A binder to this site faces a mixed chemical problem. The target, a histidine kinase/HSP90-like ATPase domain-containing protein from unclassified Eubacteriales, presents a largely helical surface on which acidic side chains lie beside methionines and an isoleucine. Covering the nonpolar groups can release water favorably, whereas burying a carboxylate without a partner is costly.

Target sequence: MSNNTIKLSLPLNPAYVSTIRLTSSSISERMNFNVSEVEDIKTAISETATYIINSCNPQHCSSFDVTFKMEAEKLFVDILIPTACSDFLESQDNMSLIMIKGCMNEFKVDKDKLNNVTNIHLMKLKG

Starting binder, a 117-residue nanobody: EVQLVESGGGLVQPGGSLRLSCAASGGTSAYILMGWFRQAPGKEREFVAAIVWSNGFTAYADSVKGRFTISADNSKNTAYLQMNSLKPEDTAVYYCAKKMPARQPDWGQGTLVTVSS

This is the structural model for those sequences.
Amino acid sequence: MSNNTIKLSLPLNPAYVSTIRLTSSSISERMNFNVSEVEDIKTAISETATYIINSCNPQHCSSFDVTFKMEAEKLFVDILIPTACSDFLESQDNMSLIMIKGCMNEFKVDKDKLNNVTNIHLMKLKG
Amino acid sequence: EVQLVESGGGLVQPGGSLRLSCAASGGTSAYILMGWFRQAPGKEREFVAAIVWSNGFTAYADSVKGRFTISADNSKNTAYLQMNSLKPEDTAVYYCAKKMPARQPDWGQGTLVTVSS
């Protein structure tokens, strides 16, 4: 239906961080984000993926889903993980989370413990 | 290979001020984030403040907001923590941390801050 959506399902494996980073680079460049904004998007997305991979207990999940939604002035990124793997989002020592928040215009977490699904919402606005 | 060196700790009375420094040696700055953490005896290490090097975004723990200010000097590859209105509960070893994307943080050795009459 929408030509403005790209979806990935990635294993919890460091080998695939480059996949999401390159995808985010391709998308942001096609949307004409400037060089600094492209680097922010790549940094935030690869950091999020890396921290998920390093933080999730393999017994709780084997993959995570990423959706890119492209609007004229905004890139939305939604990342789904099991809620059982979302502890890094609550850590007081979470330098990764602070880095991600500094790189993006919006950051939001929606946890559903009943269904064991946590959605990480990120948005970058063209400047 | 990169070494983080904290300085500026010491003994100060309640209500006083200290300025901590964290210098990186042995390379050019490739870090995106610099942060300060602290650990009091018998407690877990807790976040204090952080700054995103490239754009100046800052974050603070609620317990220090309004009293502490983090800043950076890119020309000296150094981050600073200005601590004002110090309280006895601020007593801790303060650690500097630096982080690159997709890597574990580098940590300094710590500098002791004691707030006591």
């Amino acid at each position: 239906m929408s030509n403005n959506t790209i979806k990935l399902s990635l294993p919890l494996n460091p080998a695939y961080v480059s996949t999401i980073r390159l995808t985010s680079s391709s998308i942001s460049e096609r949307m004409n984000f400037n060089v600094s904004e492209v680097e922010d998007i790549k940094t935030a997305i690869s950091e999020t993926a890396t921290y998920i991979i390093n933080s999730c207990n393999p017994q709780h999940c084997s993959s995570f889903d990423v959706t890119f939604k492209m609007e004229a002035e905004k890139l939305f990124v939604d990342i789904l993980i099991p809620t059982a793997c979302s502890d890094f989002l609550e850590s007081q020592d979470n330098m990764s989370l602070i880095m991600i928040k500094g790189c993006m215009n919006e950051f939001k977490v929606d946890k559903d413990k009943l269904n064991n699904v946590t959605n990480i919402h990120l948005m970058k606005l063209k400047g | 290979e990169v070494q983080l060196v904290e300085s500026g700790g010491g003994l100060v009375q309640p209500g006083g001020s200290l300025r901590l420094s964290c210098a990186a040696s042995g390379g050019t700055s490739a870090y995106i984030l610099m942060g300060w953490f602290r650990q009091a005896p018998g407690k877990e290490r807790e976040f204090v403040a952080a700054i995103v090097w490239s754009n100046g975004f800052t974050a603070y723990a609620d317990s220090v907001k309004g009293r502490f200010t983090i800043s950076a000097d890119n020309s000296k590859n150094t981050a600073y923590l200005q601590m004002n209105s110090l309280k006895p509960e601020d007593t801790a070893v303060y650690y500097c941390a630096k982080k690159m994307p997709a890597r574990q943080p580098d940590w300094g050795q710590g500098t002791l801050v004691t707030v006591s009459s």

All structures and outcomes here were computed rather than measured, with each effect obtained by comparing predicted interfaces. Residues are numbered sequentially along each chain, not by an antibody scheme. Each variant was built on the current lead, initially the starting binder.

## Variant 1: position 98

After p.Lys98Ser in CDR3, the binder showed the same predicted affinity as the current lead, or nearly so. The lysine had made no consistent contact with the target, and the serine only grazed the target's Met95. Little was apparently lost or gained, and the lysine stayed.

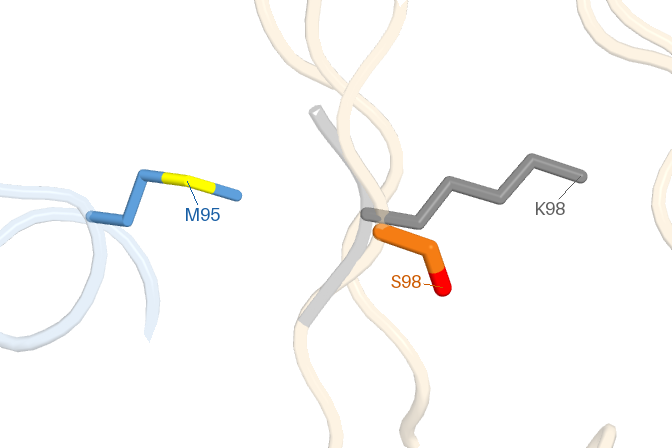
The p.Lys98Ser change near the target's Met95, with the old side chain in gray, the new one in orange and target residues in blue. In every panel, a dashed line is a polar contact in that particular model; the discussion ignores those that don't recur across predictions.

## Variant 2: position 57

Carrying p.Phe57Leu in CDR2, the binder was predicted to attach less firmly. The phenylalanine had rested against the target's Lys101 and Gly102, whereas leucine only brushed these and Ile98. Elsewhere, the binder's Tyr31 reached the target's Glu39, while the binder's Ile32 left the target's Met99. Glycine leaves a helix backbone exposed, and a flat ring probably covers it better than a branched chain does. Phenylalanine was retained.

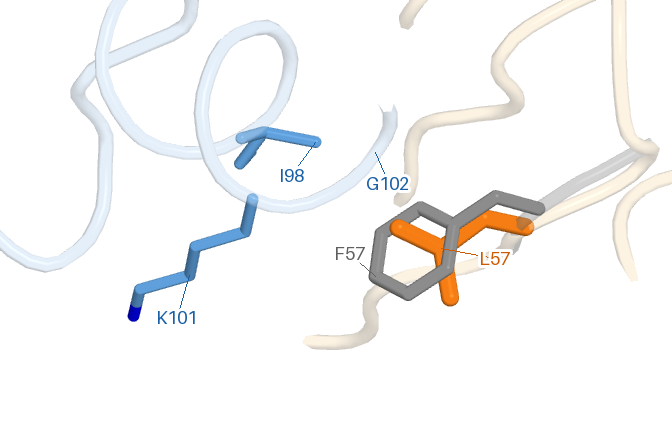
The p.Phe57Leu change with the target's Ile98, Lys101 and Gly102.

## Variant 3: position 101

The computed comparison of p.Pro101Ile, in CDR3, with the current lead came out flat for binding. Both side chains lay against the target's Thr43, suggesting that either nonpolar shape could supply this contact. The change was not adopted.

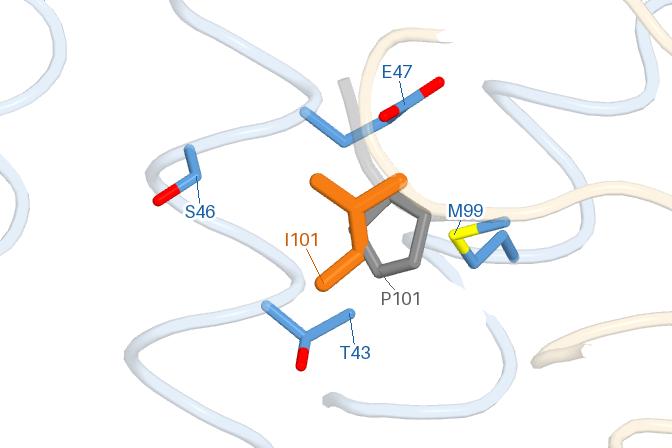
The p.Pro101Ile change with the target's Thr43, Ser46, Glu47 and Met99.

## Variant 4: position 97

With p.Ala97Val at the base of CDR3, predicted binding was comparable. Valine met the target's Met95, as alanine had. The binder's Phe57 and Trp107 picked up the target's Ile98 and Met95, respectively, while the binder's Lys99 lost the target's Ser96. Two extra methyl groups seemed tolerated without being useful, and alanine remained.

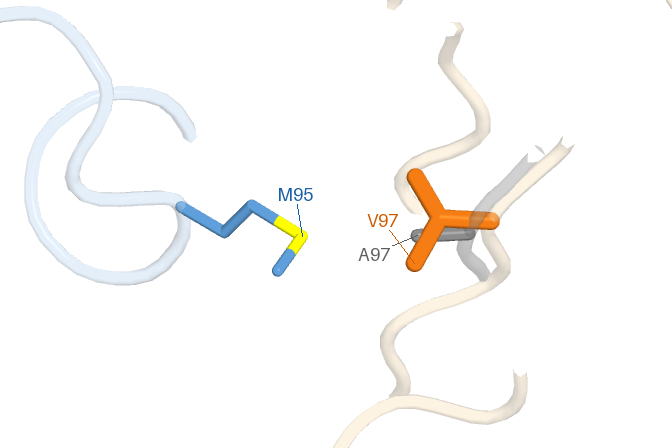
The p.Ala97Val change beside the target's Met95.

## Variant 5: position 57

For p.Phe57Tyr, the prediction was essentially no change in binding. Tyrosine preserved the contacts with the target's Lys101 and Gly102 and added Ile98, but its hydroxyl made no hydrogen bond to the target. Together with the leucine result, this suggested that the aromatic ring was what mattered. The current lead stood.

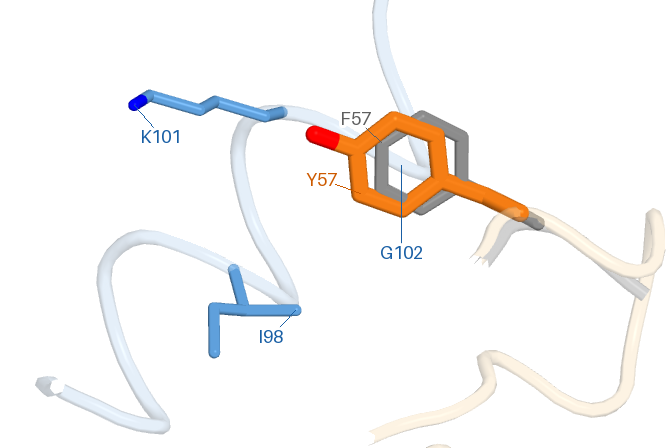
The p.Phe57Tyr change with the target's Ile98, Lys101 and Gly102.

## Variant 6: position 33

After p.Leu33Tyr in CDR1, the binder showed a loss in predicted affinity. Tyrosine touched the same target residues as leucine, Met95 and Ile98, and the binder's Trp107 also reached that methionine. These contacts did not explain the loss, although a large ring with a polar tip may have fitted the nonpolar patch poorly. The change was discarded.

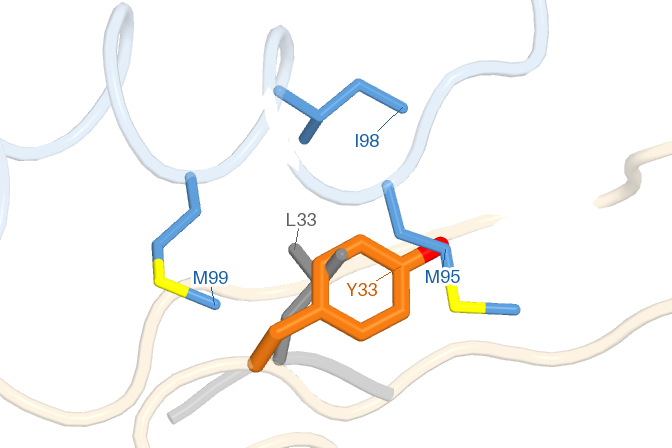
The p.Leu33Tyr change with the target's Met95, Ile98 and Met99.

## Variant 7: position 55

Carrying p.Asn55Lys in CDR2, the binder was predicted to attach more firmly. Asparagine had hydrogen-bonded to the backbone of the target's Gly102. Lysine instead lay against the target's Asp40, formed a salt bridge with it and hydrogen-bonded to Ser36. The binder's Val52 and Phe57 also settled onto the target's Ile98. A long, positively charged side chain plausibly helped by reaching a carboxylate that asparagine had not engaged. This variant became the current lead.

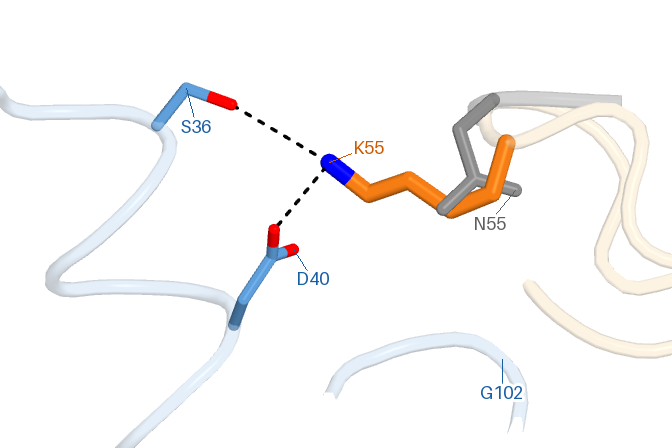
The p.Asn55Lys change with the target's Ser36, Asp40 and Gly102.

## Variant 8: position 99

The computed effect of p.Lys99Asn, in CDR3, was strongly negative for binding. Lysine had formed a salt bridge with the target's Glu47 while lying along Met95, Ser96 and Met99. Asparagine kept only the Met99 contact. Lysine probably suited this boundary because its hydrocarbon stem covered nonpolar surface while its tip paired with the acid. The change removed the charge and shortened the side chain at once, so their shares could not be separated. Lysine was kept.

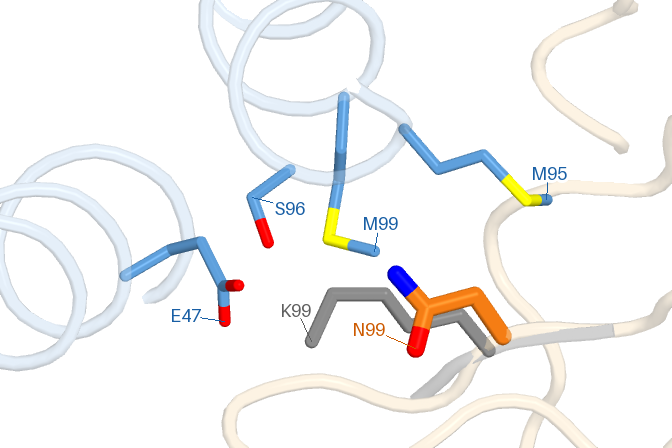
The p.Lys99Asn change with the target's Glu47, Met95, Ser96 and Met99.

## Variant 9: position 57

When p.Phe57Tyr was made again, now alongside the binder's Lys55, predicted binding was comparable to that of the current lead. Both rings covered the target's Ile98, Lys101 and Gly102, and the binder's Trp107 gained a contact with the target's Met95. The hydroxyl thus appeared neutral in two backgrounds, and phenylalanine stayed.

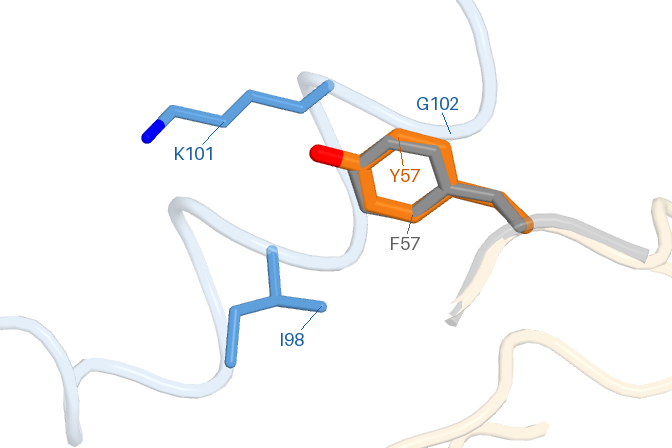
The p.Phe57Tyr change shown against the target's Ile98, Lys101 and Gly102.

## Variant 10: position 33

For p.Leu33Val, the prediction was better binding. Leucine in the current lead had touched the target's Met95, Ile98 and Met99, and valine kept only the methionines. The binder's Ile32 and Pro101 also lost the target's Met99 and Thr43, respectively. However, the binder's Tyr31 now leaned on the target's Glu39 and hydrogen-bonded to both the side chain and backbone of Asp40.

The smaller residue may have let CDR1 settle with its tyrosine against the acidic helix, an interpretation consistent with the poorer prediction for a bulky ring at position 33. This variant became the current lead.

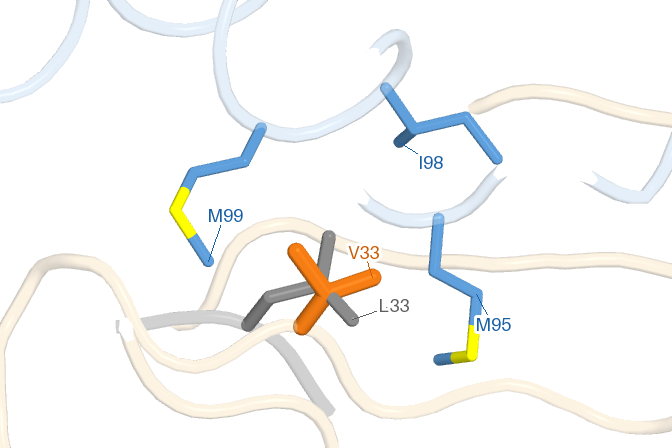
The p.Leu33Val change with the target's Met95, Ile98 and Met99.

## Variant 11: position 52

After p.Val52Leu in CDR2, the binder showed a gain in predicted affinity. Valine had contacted the target's Ile98. The longer leucine lay on the target's Gly102 instead, while the binder's Val33 picked up Ile98. Covering the glycine without abandoning the isoleucine probably improved the fit, even though the binder's Lys55 now sat near the target's Lys124, a potentially repulsive pairing. The change was carried forward into the current lead.

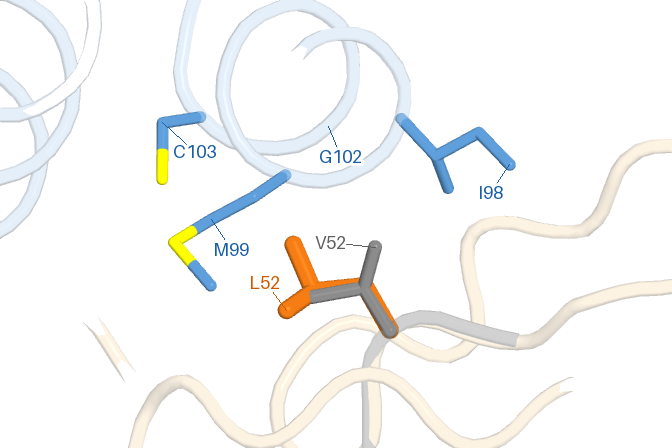
The p.Val52Leu change with the target's Ile98, Met99, Gly102 and Cys103.

## Variant 12: position 33

Carrying p.Val33Gly, the binder was predicted to attach much less firmly. Valine had nestled against the target's Met95, Ile98 and Met99, whereas glycine made only glancing contact with the methionines. The binder's Ile32 gained the target's Thr43, Glu47 and Met99, but the binder's Tyr31 lost its Glu39 contact and its hydrogen bonds to Asp40.

Removing the side chain likely left a gap and loosened the loop. Position 33 therefore seemed to have an optimal size, large enough to cover the patch yet compact enough to seat CDR1. Valine was retained.

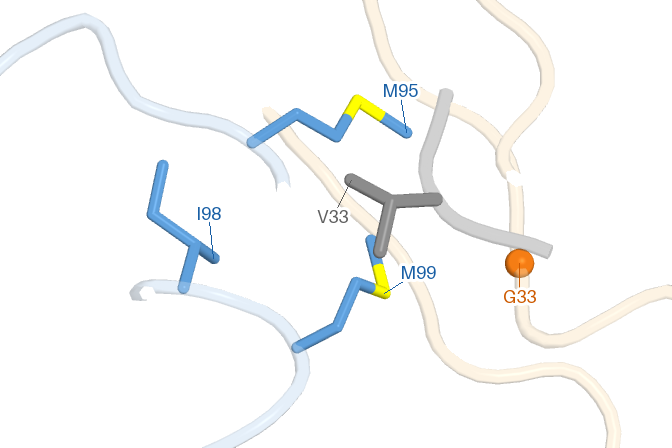
The p.Val33Gly change with the target's Met95, Ile98 and Met99.

## Variant 13: position 102

Computed against the current lead, p.Ala102Leu in CDR3 was neutral for binding. Both residues hydrogen-bonded through their backbone to the target's Glu47, an interaction that needs no particular side chain. Leucine also reached the target's Ser46 and Thr50, but covering these small polar residues apparently added little. Alanine stayed.

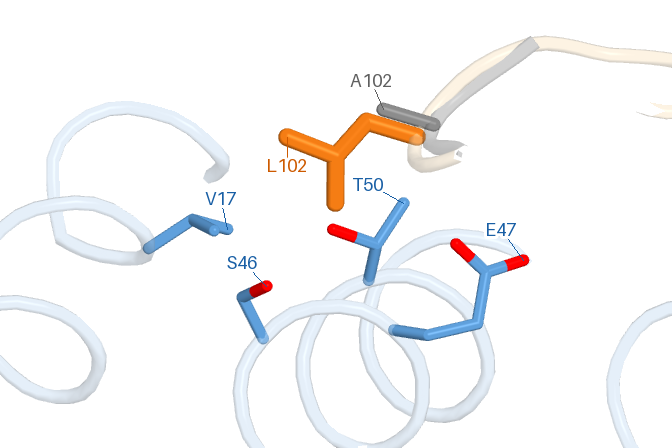
The p.Ala102Leu change with the target's Val17, Ser46, Glu47 and Thr50.

## Variant 14: position 104

With p.Gln104Ala in CDR3, binding was expected to be comparable. Glutamine had only skimmed the target's Asn54, and alanine made no lasting contact. That peripheral encounter seemed dispensable, and the current lead was unchanged.

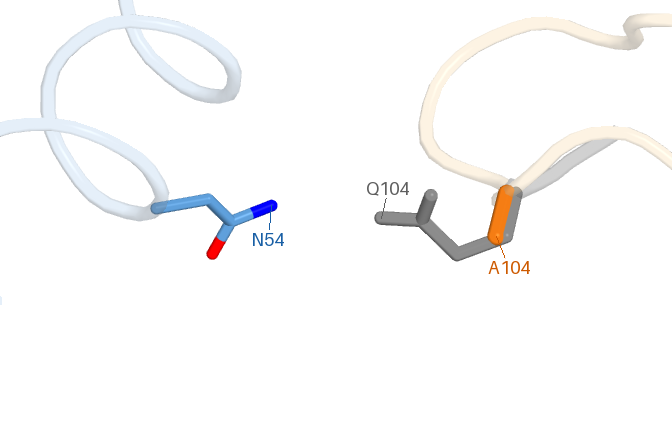
The p.Gln104Ala change near the target's Asn54.

## Variant 15: position 100

For p.Met100Glu in CDR3, the forecast was no real change in binding. Both side chains scarcely met the target's Met99. The new negative charge was probably tolerated because it lay mostly outside the interface. It was not adopted.

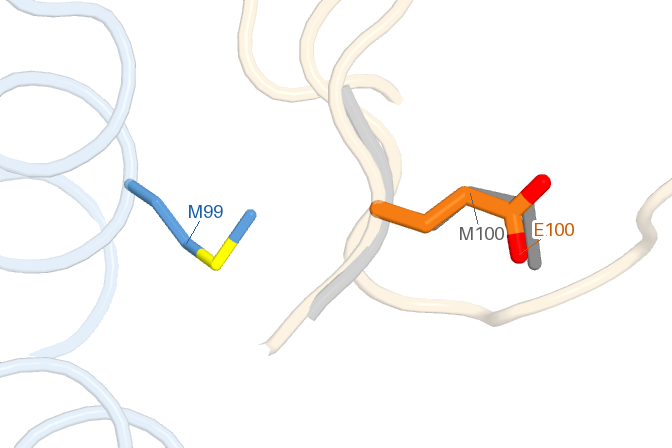
The p.Met100Glu change near the target's Met99.

## What the target wants from a binder

The best design overall was variant 11, which combined p.Asn55Lys, p.Leu33Val and p.Val52Leu. Its interface was modelled with confidence, and it was predicted to bind far better than the starting nanobody.

Final sequence: EVQLVESGGGLVQPGGSLRLSCAASGGTSAYIVMGWFRQAPGKEREFVAAILWSKGFTAYADSVKGRFTISADNSKNTAYLQMNSLKPEDTAVYYCAKKMPARQPDWGQGTLVTVSS

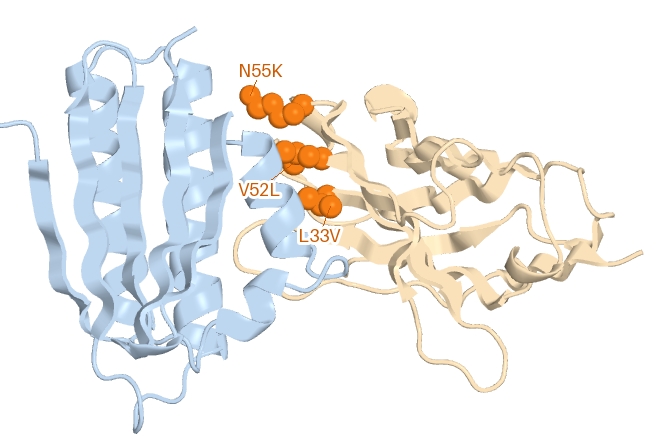
The final complex, with the target in pale blue, the binder in pale orange and side chains that differ from the start as orange spheres.

The predictions favored nonpolar cover for the target's Met95, Ile98, Met99 and Gly102. On the binder, this meant a compact valine at 33, leucine at 52 and either phenylalanine or tyrosine at 57. The binder's Phe37, Phe47, Ala50 and Pro105 also covered this patch, although they were never varied.

They also favored partners for the target's acids. The binder's Lys99 paired with Glu47 and its Lys55 with Asp40. The binder's Tyr31 hydrogen-bonded to Asp40 as well, but its contribution was not tested directly.

The changes tried at binder positions 97, 98, 100, 101, 102 and 104 made little predicted difference, even when they added contacts. The predictions argued against leucine in place of the ring at 57, against tyrosine at 33 and, most strongly, against glycine at 33 or a short, neutral asparagine at 99.